Q: The target is a RelE/ParE family toxin from a type II toxin-antitoxin system of Methylocystaceae: MRQLVYSGAARRSRGELLEYLTIEMGAEALARPIVSRIEEQCSKLAEPPTILGRPCDDLSPGLRSFPFRGYATFMRYRETTLEIVNILHSRRGPDAIMSANEH

The starting binder is an antibody Fv: VH: QVQLVQSGAEVKKPGSSVKVSCKASGYTFTGDFASWVRQAPGQGLEYLGYINSDFDILNYNDKFKGRVTITADKSTSTAYMELSSLRSEDTAVYYCAQHGDPGEGSFLEVWGQGTMVTVSS VL: DVVMTQSPLSLPVTLGQPASISCRSSQSRSDKKANLSFYWFQQRPGQSPRRLIYKASTRDSGVPDRFSGSGSGTDFTLKISRVEAEDVGVYYCMQKVNGQGTFGQGTKLEIK

Modelled complex:
Amino acid sequence: MRQLVYSGAARRSRGELLEYLTIEMGAEALARPIVSRIEEQCSKLAEPPTILGRPCDDLSPGLRSFPFRGYATFMRYRETTLEIVNILHSRRGPDAIMSANEH
Amino acid sequence: QVQLVQSGAEVKKPGSSVKVSCKASGYTFTGDFASWVRQAPGQGLEYLGYINSDFDILNYNDKFKGRVTITADKSTSTAYMELSSLRSEDTAVYYCAQHGDPGEGSFLEVWGQGTMVTVSS
Amino acid sequence: DVVMTQSPLSLPVTLGQPASISCRSSQSRSDKKANLSFYWFQQRPGQSPRRLIYKASTRDSGVPDRFSGSGSGTDFTLKISRVEAEDVGVYYCMQKVNGQGTFGQGTKLEIK
């Protein structure tokens, strides 16, 4: 089982998602469980010894993507860690991934 | 571009039910919130509730709780609103509306053409 | 619980003249939350509602710059700097409360 690590960009995207859902649903207490489901999926991606997701080497070396409920998790598998590089709505383009590379 | 196309006008008797459909084109239904709003003839707009089928989220206006059921079918990009125990005061145009892309300020961005439901004895 | 009160309910305007519509929310909230939850809609005769303004002052794409929204807290205003014939219709303010929309009564704008 790899240790799960969130990048700065992934943490920012998670916070933005929480804020968006809070506004849509009317309360943070309603939105938090949804964000937790996405976080649980990220943890599941770290559990098996195998590598999951679709290769995205054209965007960045070693990058992979995994779809979950309208969002895509962008990640890198390392020997002992799974780095969550970003979490984006599936309709977002590669510019958001490039922002992650800047930090 | 997203377009919302609703089912045709209906005439109903008091005590029956009506089910209105709303089909989205141009985008998948995934990740979008969809709302239902009605307008009685010559009157203002009244909110009924919303659905997000990706996360199984439903929210109903308490005024209609127990009579309104909102569902969606992701495979056909179609949302449905069913109103039961119809009364004459339920005569209205029923609109679906999508909240738009996830992000800041998204709510009721795109509207369907409306479905007239007439309840008469 | 929340009531949105529009004024005036009927607004006859001469072409080319300005128009102003006020909306008051019965709910007191911080200015930031109130503005994030506040919207204006236009309904032309025989048409579906169309969103004009979101976040109290941000125009939707394709909305002419003669439309402007302002206000905060409980008091909001929609202004049309120069009314055109295509502006005829009913205007609704709306505040999103607990994830749901609460609409004002509507203001009918007519050319006199």
């Amino acid at each position: 089982m790899r240790q799960l690590v969130y990048s700065g960009a992934a943490r920012r995207s998670r916070g933005e998602l929480l804020e968006y859902l809070t506004i849509e649903m009317g309360a943070e207490a309603l939105a938090r469980p949804i964000v937790s489901r996405i976080e649980e999926q990220c943890s599941k991606l770290a559990e098996p010894p195998t590598i999951l997701g679709r290769p995205c080497d054209d965007l960045s070396p070693g990058l992979r993507s995994f779809p979950f409920r309208g969002y895509a998790t962008f990640m890198r598998y390392r020997e002992t860690t799974l780095e969550i590089v970003n979490i984006l709505h599936s309709r977002r383009g590669p510019d958001a991934i490039m922002s992650a590379n800047e930090h | 571009q997203v377009q919302l196309v609703q089912s045709g006008a209906e005439v109903k008797k008091p005590g029956s039910s009506v089910k209105v459909s709303c089909k989205a084109s141009g985008y998948t239904f995934t990740g979008d919130f969809a709302s239902w709003v009605r307008q009685a003839p010559g009157q203002g707009l009244e909110y009924l509730g919303y659905i997000n089928s990706d996360f199984d989220i439903l929210n109903y206006n308490d005024k209609f709780k127990g009579r309104v059921t909102i569902t969606a079918d992701k495979s056909t990009s179609t949302a449905y609103m069913e109103l039961s125990s119809l009364r004459s005061e339920d005569t209205a145009v029923y609109y679906c509306a999508q909240h738009g892309d996830p992000g800041e300020g998204s709510f009721l961005e795109v509207w369907g053409q409306g479905t007239m439901v007439t309840v008469s004895s | 619980d929340v009531v949105m009160t529009q004024s005036p309910l009927s607004l006859p305007v001469t072409l080319g003249q300005p128009a102003s519509i006020s909306c008051r929310s019965s709910q007191s909230r911080s200015d930031k939350k109130a503005n994030l939850s506040f919207y204006w809609f236009q309904q032309r005769p025989g048409q579906s509602p169309r969103r004009l303004i979101y976040k109290a002052s941000t125009r939707d794409s394709g909305v002419p710059d003669r439309f402007s929204g302002s206000g905060s807290g409980t008091d909001f205003t929609l202004k049309i700097s120069r009314v055109e014939a295509e502006d005829v219709g009913v205007y609704y303010c709306m505040q999103k409360v607990n994830g749901q929309g609460t609409f004002g009564q509507g203001t009918k704008l007519e050319i006199k």

Where do they meet?

A: Every structure and outcome here is a computer prediction, not a measurement. Numbering is sequential along each chain; binder residues carry VH or VL, and all others are the target's.

The site combines helices and loops. VH F33 lies against L21, E24 and M25, while VH F55 and VH I57 cover a largely hydrophobic patch around I34. VL K96 forms a salt bridge with E24, and VH D32 and VH D101 both pair with R91.

Q: The starting design is our incumbent, the one to beat. VH P102 rests against Y20 and H89. What does VH P102→S do?

A: It ranks lower, and the incumbent stays. The variant cannot be placed reliably, but serine probably gives up both proline's nonpolar surface and its restraint on CDR-H3.

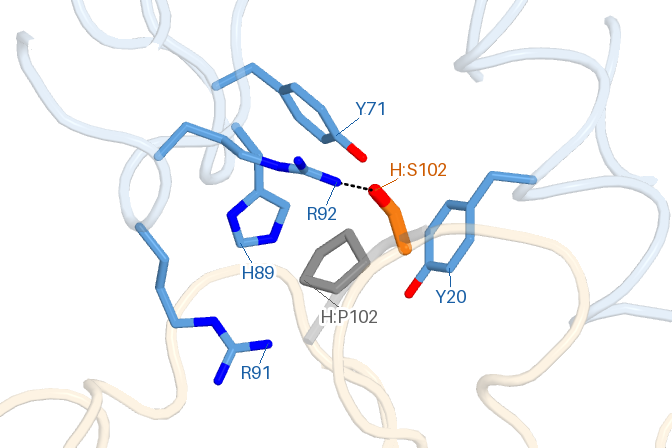
VH P102→S near Y20 and H89, with the old side chain gray, the new one orange and target residues blue. Throughout, dashed lines are the polar contacts of just the one model drawn; the discussion ignores those that don't recur across predictions.

Q: VH G103 grazes Y20, and VL G99 brushes E24, M25 and G26. What about VH G103→I with VL G99→L?

A: The modelled interface deteriorates sharply, leaving no dependable pose. Bulky side chains may crowd the target or prevent a turn that glycine allows, though either substitution could be responsible.

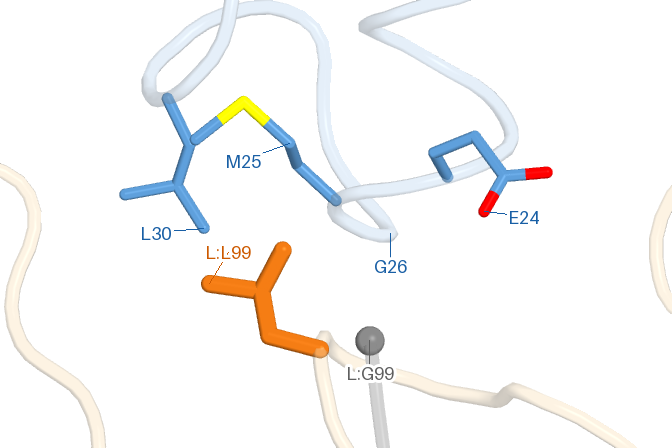
VL G99→L beside E24, M25 and G26.

Q: The next step combines VH F55→I and VH I57→D. The phenylalanine contacts I34, I38, R69 and Y71, with a backbone hydrogen bond to R37; VH I57 touches M25 and I34.

A: This pair ranks far lower, and its contacts are uncertain. Shrinking the ring while putting a charge beside nonpolar residues plausibly spoils the hydrophobic fit, but the two effects cannot be separated.

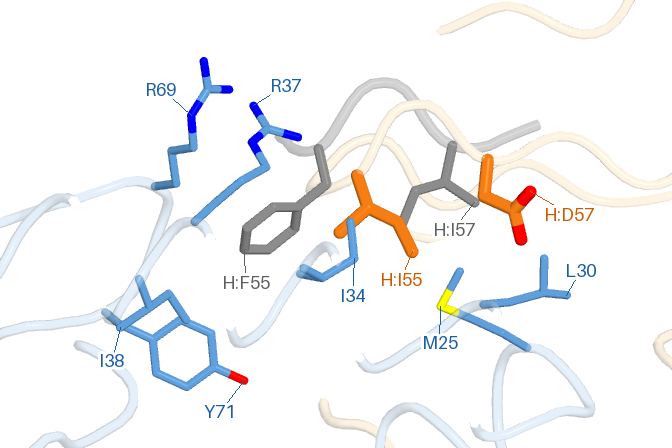
VH F55→I and VH I57→D, overlaid on the earlier design's pose, near M25, I34 and I38.

Q: Suppose VH F55→D replaces that same ring, and VH G103→F replaces the glycine skimming Y20.

A: Together they are predicted to destabilize the complex greatly. No trustworthy arrangement emerges. Aspartate would be costly to bury against I34 and I38, although the added ring in CDR-H3 may also contribute.

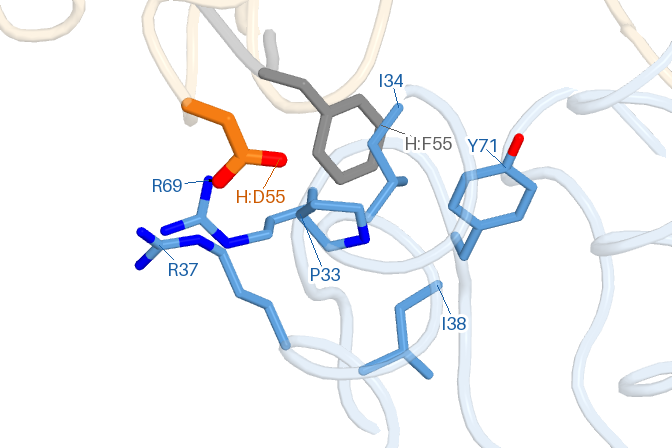
VH F55→D among I34, R37, I38, R69 and Y71.

Q: How about VH I57→L, at the contact with M25 and I34, plus VH S106→G, where serine lightly touches Y20 and E24?

A: The modelled interface improves, and both substitutions enter the incumbent. VH L57 packs against M25 alone, and VH G106 keeps the same faint contacts. VH D101 switches its salt bridge from R91 to R92, while VH F55 loses its Y71 contact and R37 bond. These changes do not obviously explain the gain; leucine's shape or glycine's freedom might ease the fit.

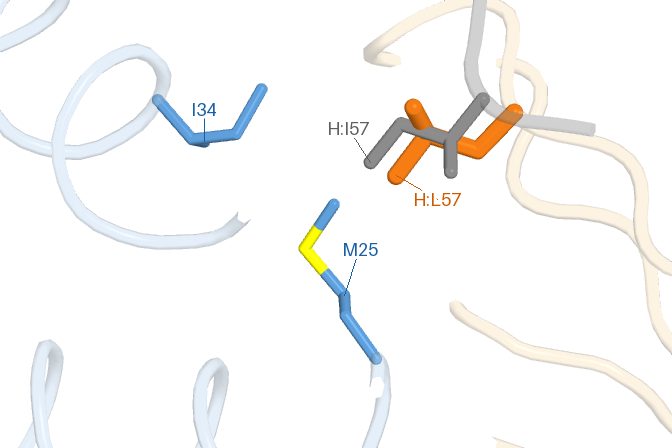
VH I57→L next to M25 and I34.

Q: VH F29 only just reaches R91. What happens with VH F29→S?

A: It is predicted to be very harmful, with no reliable placement of the binder. So faint a contact hardly accounts for that. This residue commonly points inward to support CDR-H1, so serine may unsettle the loop carrying VH D32 and VH F33.

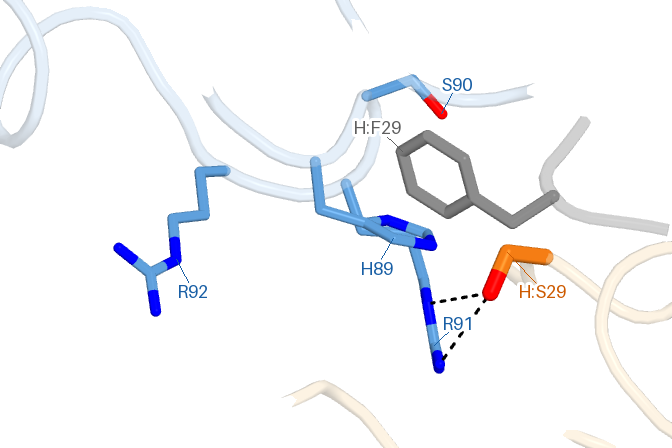
VH F29→S near H89, S90, R91 and R92.

Q: And VH P102→Y, where proline meets Y20 and H89?

A: The ranking hardly moves, so proline stays. Tyrosine keeps Y20 but not H89. Elsewhere, VH F55 regains Y71 and VH D56 forms a salt bridge with R69, so gains and losses may cancel.

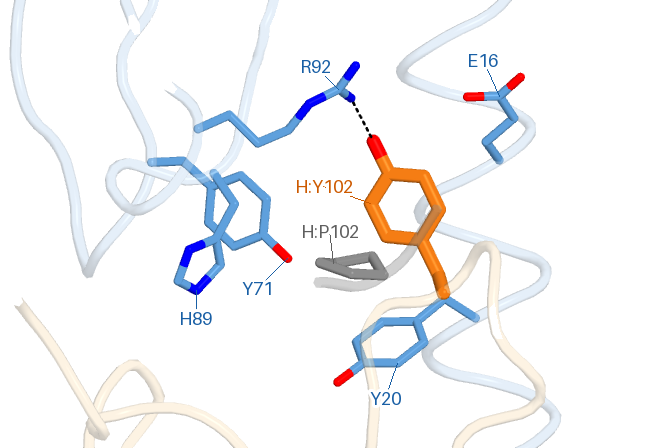
VH P102→Y with Y20, Y71 and H89.

Q: In the incumbent, VH F55 sits against I34, I38 and R69. How does VH F55→Y fare?

A: It ranks far lower and yields no credible pose. The only addition is a hydroxyl, which suggests that this patch lacks either room or a hydrogen-bonding partner at the ring's tip.

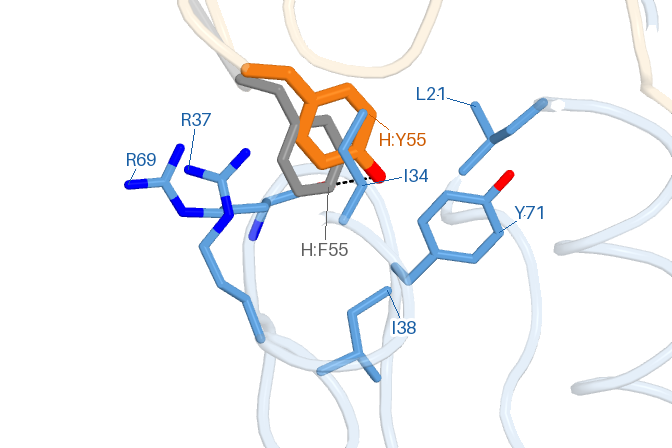
VH F55→Y among L21, I34, I38 and R69.

Q: VL K96 contacts I23 and E24, making both a salt bridge to E24 and a hydrogen bond to its backbone. What does VL K96→R give?

A: The modelled interface deteriorates. Arginine still touches E24 and bonds to its backbone, but the salt bridge and I23 contact disappear. Positive charge alone seems insufficient; the broader guanidinium group may not fit where lysine's amine does.

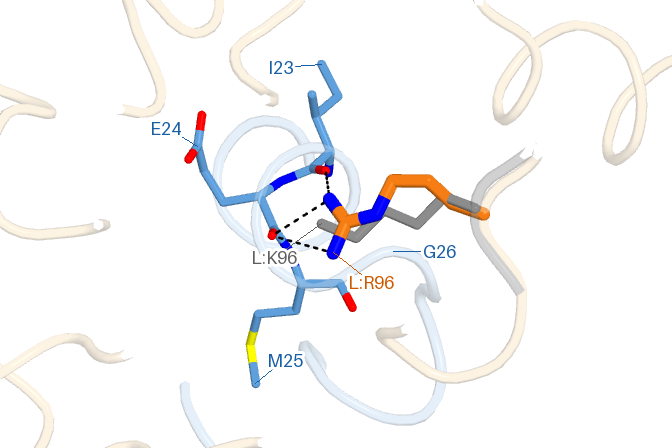
VL K96→R near I23 and E24, with the old binder overlaid on the new pose.

Q: VH E104 has no consistent contact with the target. What comes of VH E104→G?

A: This variant ranks higher and becomes the incumbent. Glycine makes no steady contact either, and VH H99 stops packing against E24, so the contacts offer no explanation. Perhaps CDR-H3 bends more easily, or benefits from carrying less negative charge toward the helix bearing E19 and E24.

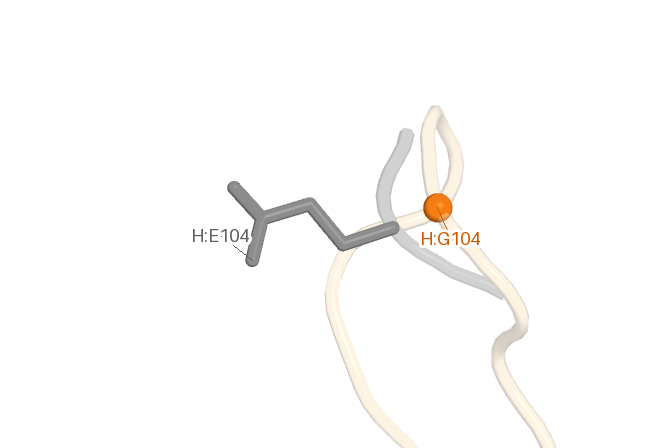
VH E104→G, with no target residue close enough to be drawn.

Q: VL L36 grazes I23, and VL N98 skims M25 and G26. What about VL L36→R with VL N98→Q?

A: The pair is predicted to be harmless but brings no advantage, and neither is kept. Arginine lies against I23 and forms a salt bridge with E19, while glutamine remains peripheral. An exposed salt bridge may barely repay the cost of displacing water.

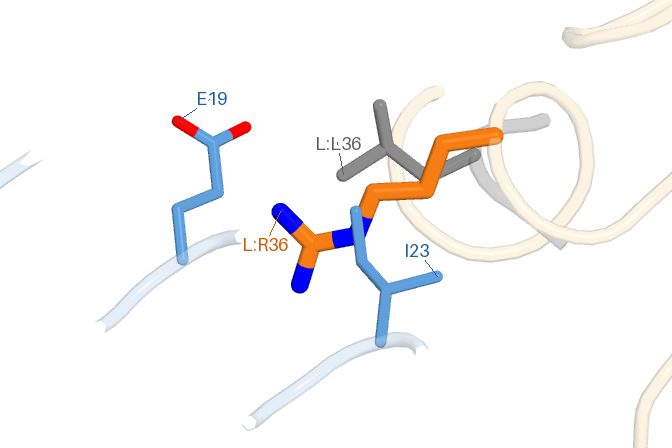
VL L36→R beside E19 and I23.

Q: VH D32 now hydrogen-bonds to Y20 and H89. How does VH D32→V compare?

A: It is predicted to destabilize the complex. Valine makes neither bond and only brushes Y20, and VL K96 loses its salt bridge with E24. New contacts elsewhere, including a backbone bond between VL G99 and M25, apparently do not make up for these polar losses.

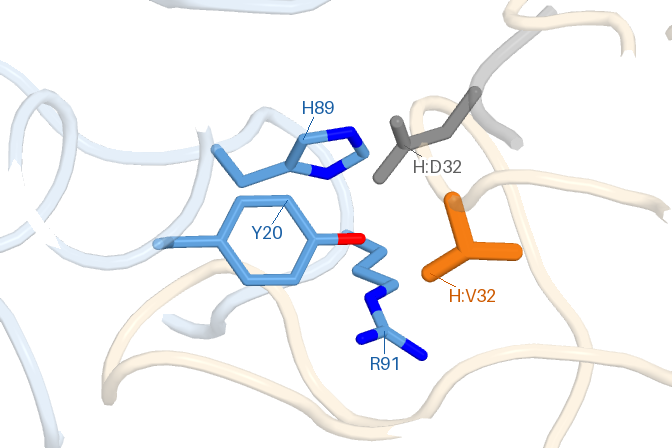
VH D32→V near Y20, H89 and R91.

Q: With VH G104 now in place, what does VH P102→Y do? The proline still rests on Y20 and H89.

A: It ranks about level and is not retained. Tyrosine reaches E16, L17, Y20 and Y71 and hydrogen-bonds to the backbone of I87, while VH H99 meets E24 and VH D101 meets H89. The wider footprint may merely offset the loss of proline's rigidity.

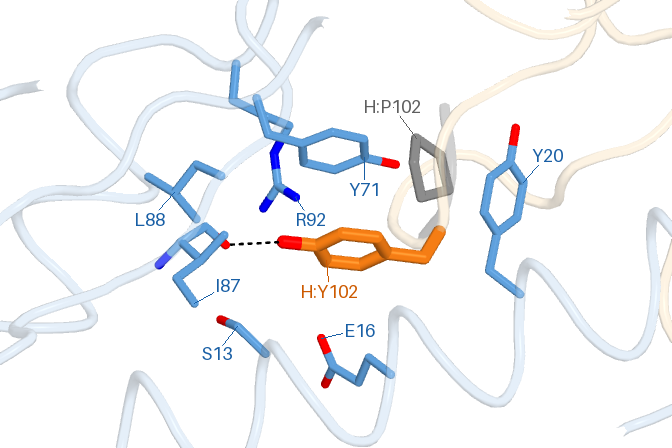
VH P102→Y among E16, Y20, Y71 and I87.

Q: What about VL N98→Q alone, at its light contact with M25 and G26?

A: The modelled interface is essentially unchanged, and the incumbent stays. Glutamine touches the same residues just as faintly. That suggests it is not masking a benefit from VL L36→R in the earlier pair.

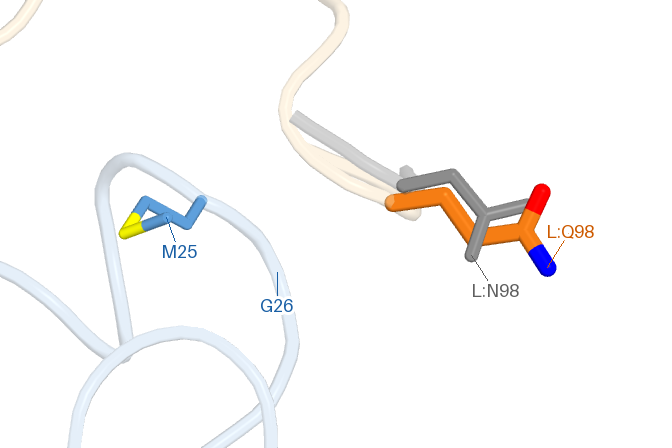
VL N98→Q next to M25 and G26.

Q: The next step pairs VH G100→A with VH F107→G. The glycine grazes Y20, and the phenylalanine's backbone hydrogen-bonds to E24.

A: The combination is predicted to be helpful, and both are carried forward. VH G107 preserves the E24 bond, which needs no ring, and the backbone of VH A100 bonds to R91. VH P102 trades Y20 for R91, and VL G99 gains a backbone bond with M25. Hydrogen bonds from VH D32 to H89 and VH H99 to E24 are lost. CDR-H3 seems to reseat itself, though neither substitution can be credited alone.

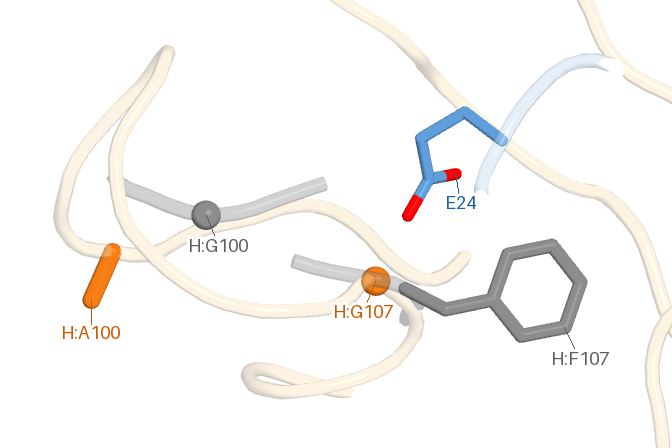
VH F107→G and VH G100→A, shown with E24.

Q: VL N98 now brushes M25, G26 and A27. What follows from VL N98→E?

A: There is no appreciable change in rank, so asparagine remains. Glutamate forms a backbone-to-backbone hydrogen bond with G26. That bond does not use the side chain, consistent with asparagine, glutamine and glutamate serving about equally.

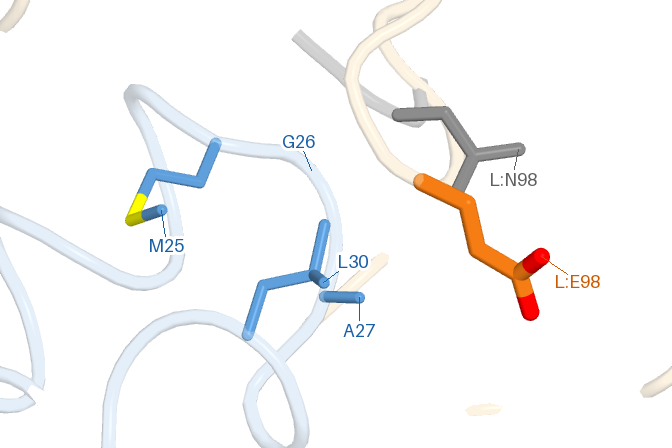
VL N98→E near M25, G26 and A27.

Q: VH F33 covers Y20, L21, E24 and M25. VH F55 contacts I34, I38, R69 and Y71, and its backbone bonds to R37. What about VH F33→N with VH F55→Q?

A: That design ranks lower. Asparagine has no steady contact, while glutamine keeps I34 and bonds to the backbone of R69. Polar contacts rearrange: VH D32 leaves Y20 for R91, VH A100 loses its R91 bond, and VH Y50 bonds to E24. Lost aromatic packing is the likely cost, though each ring's share is unknown.

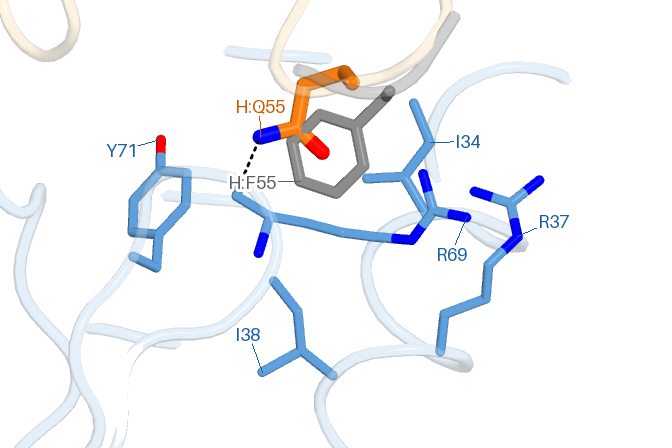
VH F55→Q among I34, I38, R69 and Y71.

Q: VH T28 lightly touches R91, as VH G103 does Y20. How do VH T28→W and VH G103→V fare?

A: They are predicted to be harmless, without displacing the incumbent. Tryptophan still scarcely reaches R91, while valine packs against R92. VL K33 gains a salt bridge with E19, and VH A100 loses its R91 bond, perhaps an even trade. Glycine thus appears dispensable at VH position 103, at least in this background.

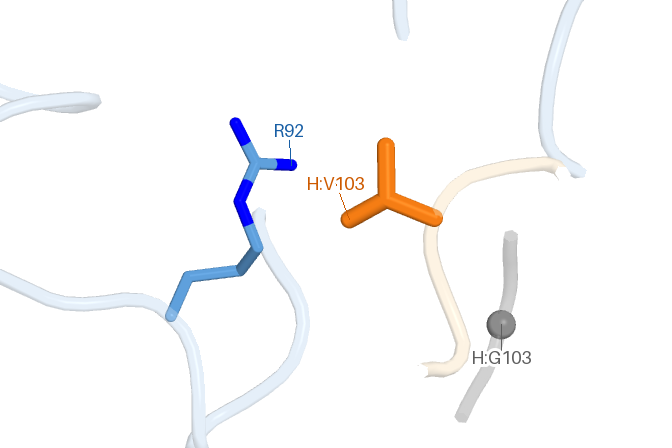
VH G103→V near R92, with the old binder overlaid on the new pose.

Q: Which design is best overall?

A: The incumbent carrying I57→L, G100→A, E104→G, S106→G and F107→G, all in VH. It ranks far higher than the start, with moderate confidence in its predicted interface; whether it really binds is unknown.

Its sequence is: VH: QVQLVQSGAEVKKPGSSVKVSCKASGYTFTGDFASWVRQAPGQGLEYLGYINSDFDLLNYNDKFKGRVTITADKSTSTAYMELSSLRSEDTAVYYCAQHADPGGGGGLEVWGQGTMVTVSS VL: DVVMTQSPLSLPVTLGQPASISCRSSQSRSDKKANLSFYWFQQRPGQSPRRLIYKASTRDSGVPDRFSGSGSGTDFTLKISRVEAEDVGVYYCMQKVNGQGTFGQGTKLEIK

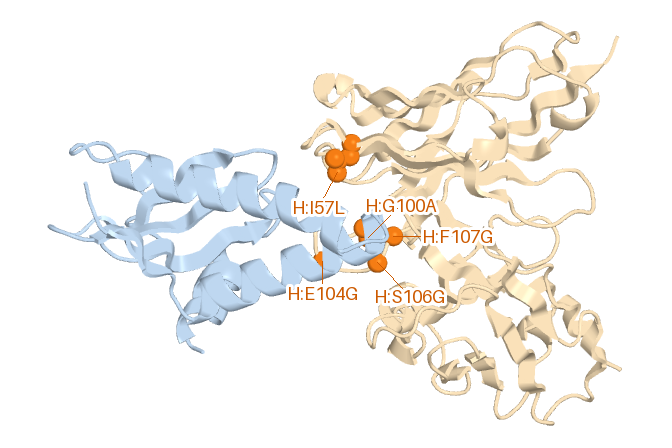
The whole final complex, with the target pale blue, the binder pale orange and side chains that differ from the start as orange spheres.

Q: What does this target want from a binder?

A: The predictions favor a hydrophobic center: VH F33 over Y20, L21 and M25, VH F55 against I34, I38 and Y71, and VH L57 beside M25 and I34. Around it they favor well-placed polar partners, with VL K96 pairing with E24 and VH D32 bonding to Y20. VH D54 and VH D56 engage R69, although no substitution tests them.

In CDR-H3, the preferred designs have small residues at VH positions 100, 104, 106 and 107, with backbone bonds to R91 and E24. Proline or tyrosine suits VH position 102 better than serine. Extra peripheral contacts, such as a salt bridge to E19, bring no evident gain.

The predictions argue against replacing VH F55, even with tyrosine, and against serine at VH F29, valine at VH D32 or arginine at VL K96. VL G99, whose backbone meets M25, is probably best left small, though that evidence comes only from a paired substitution.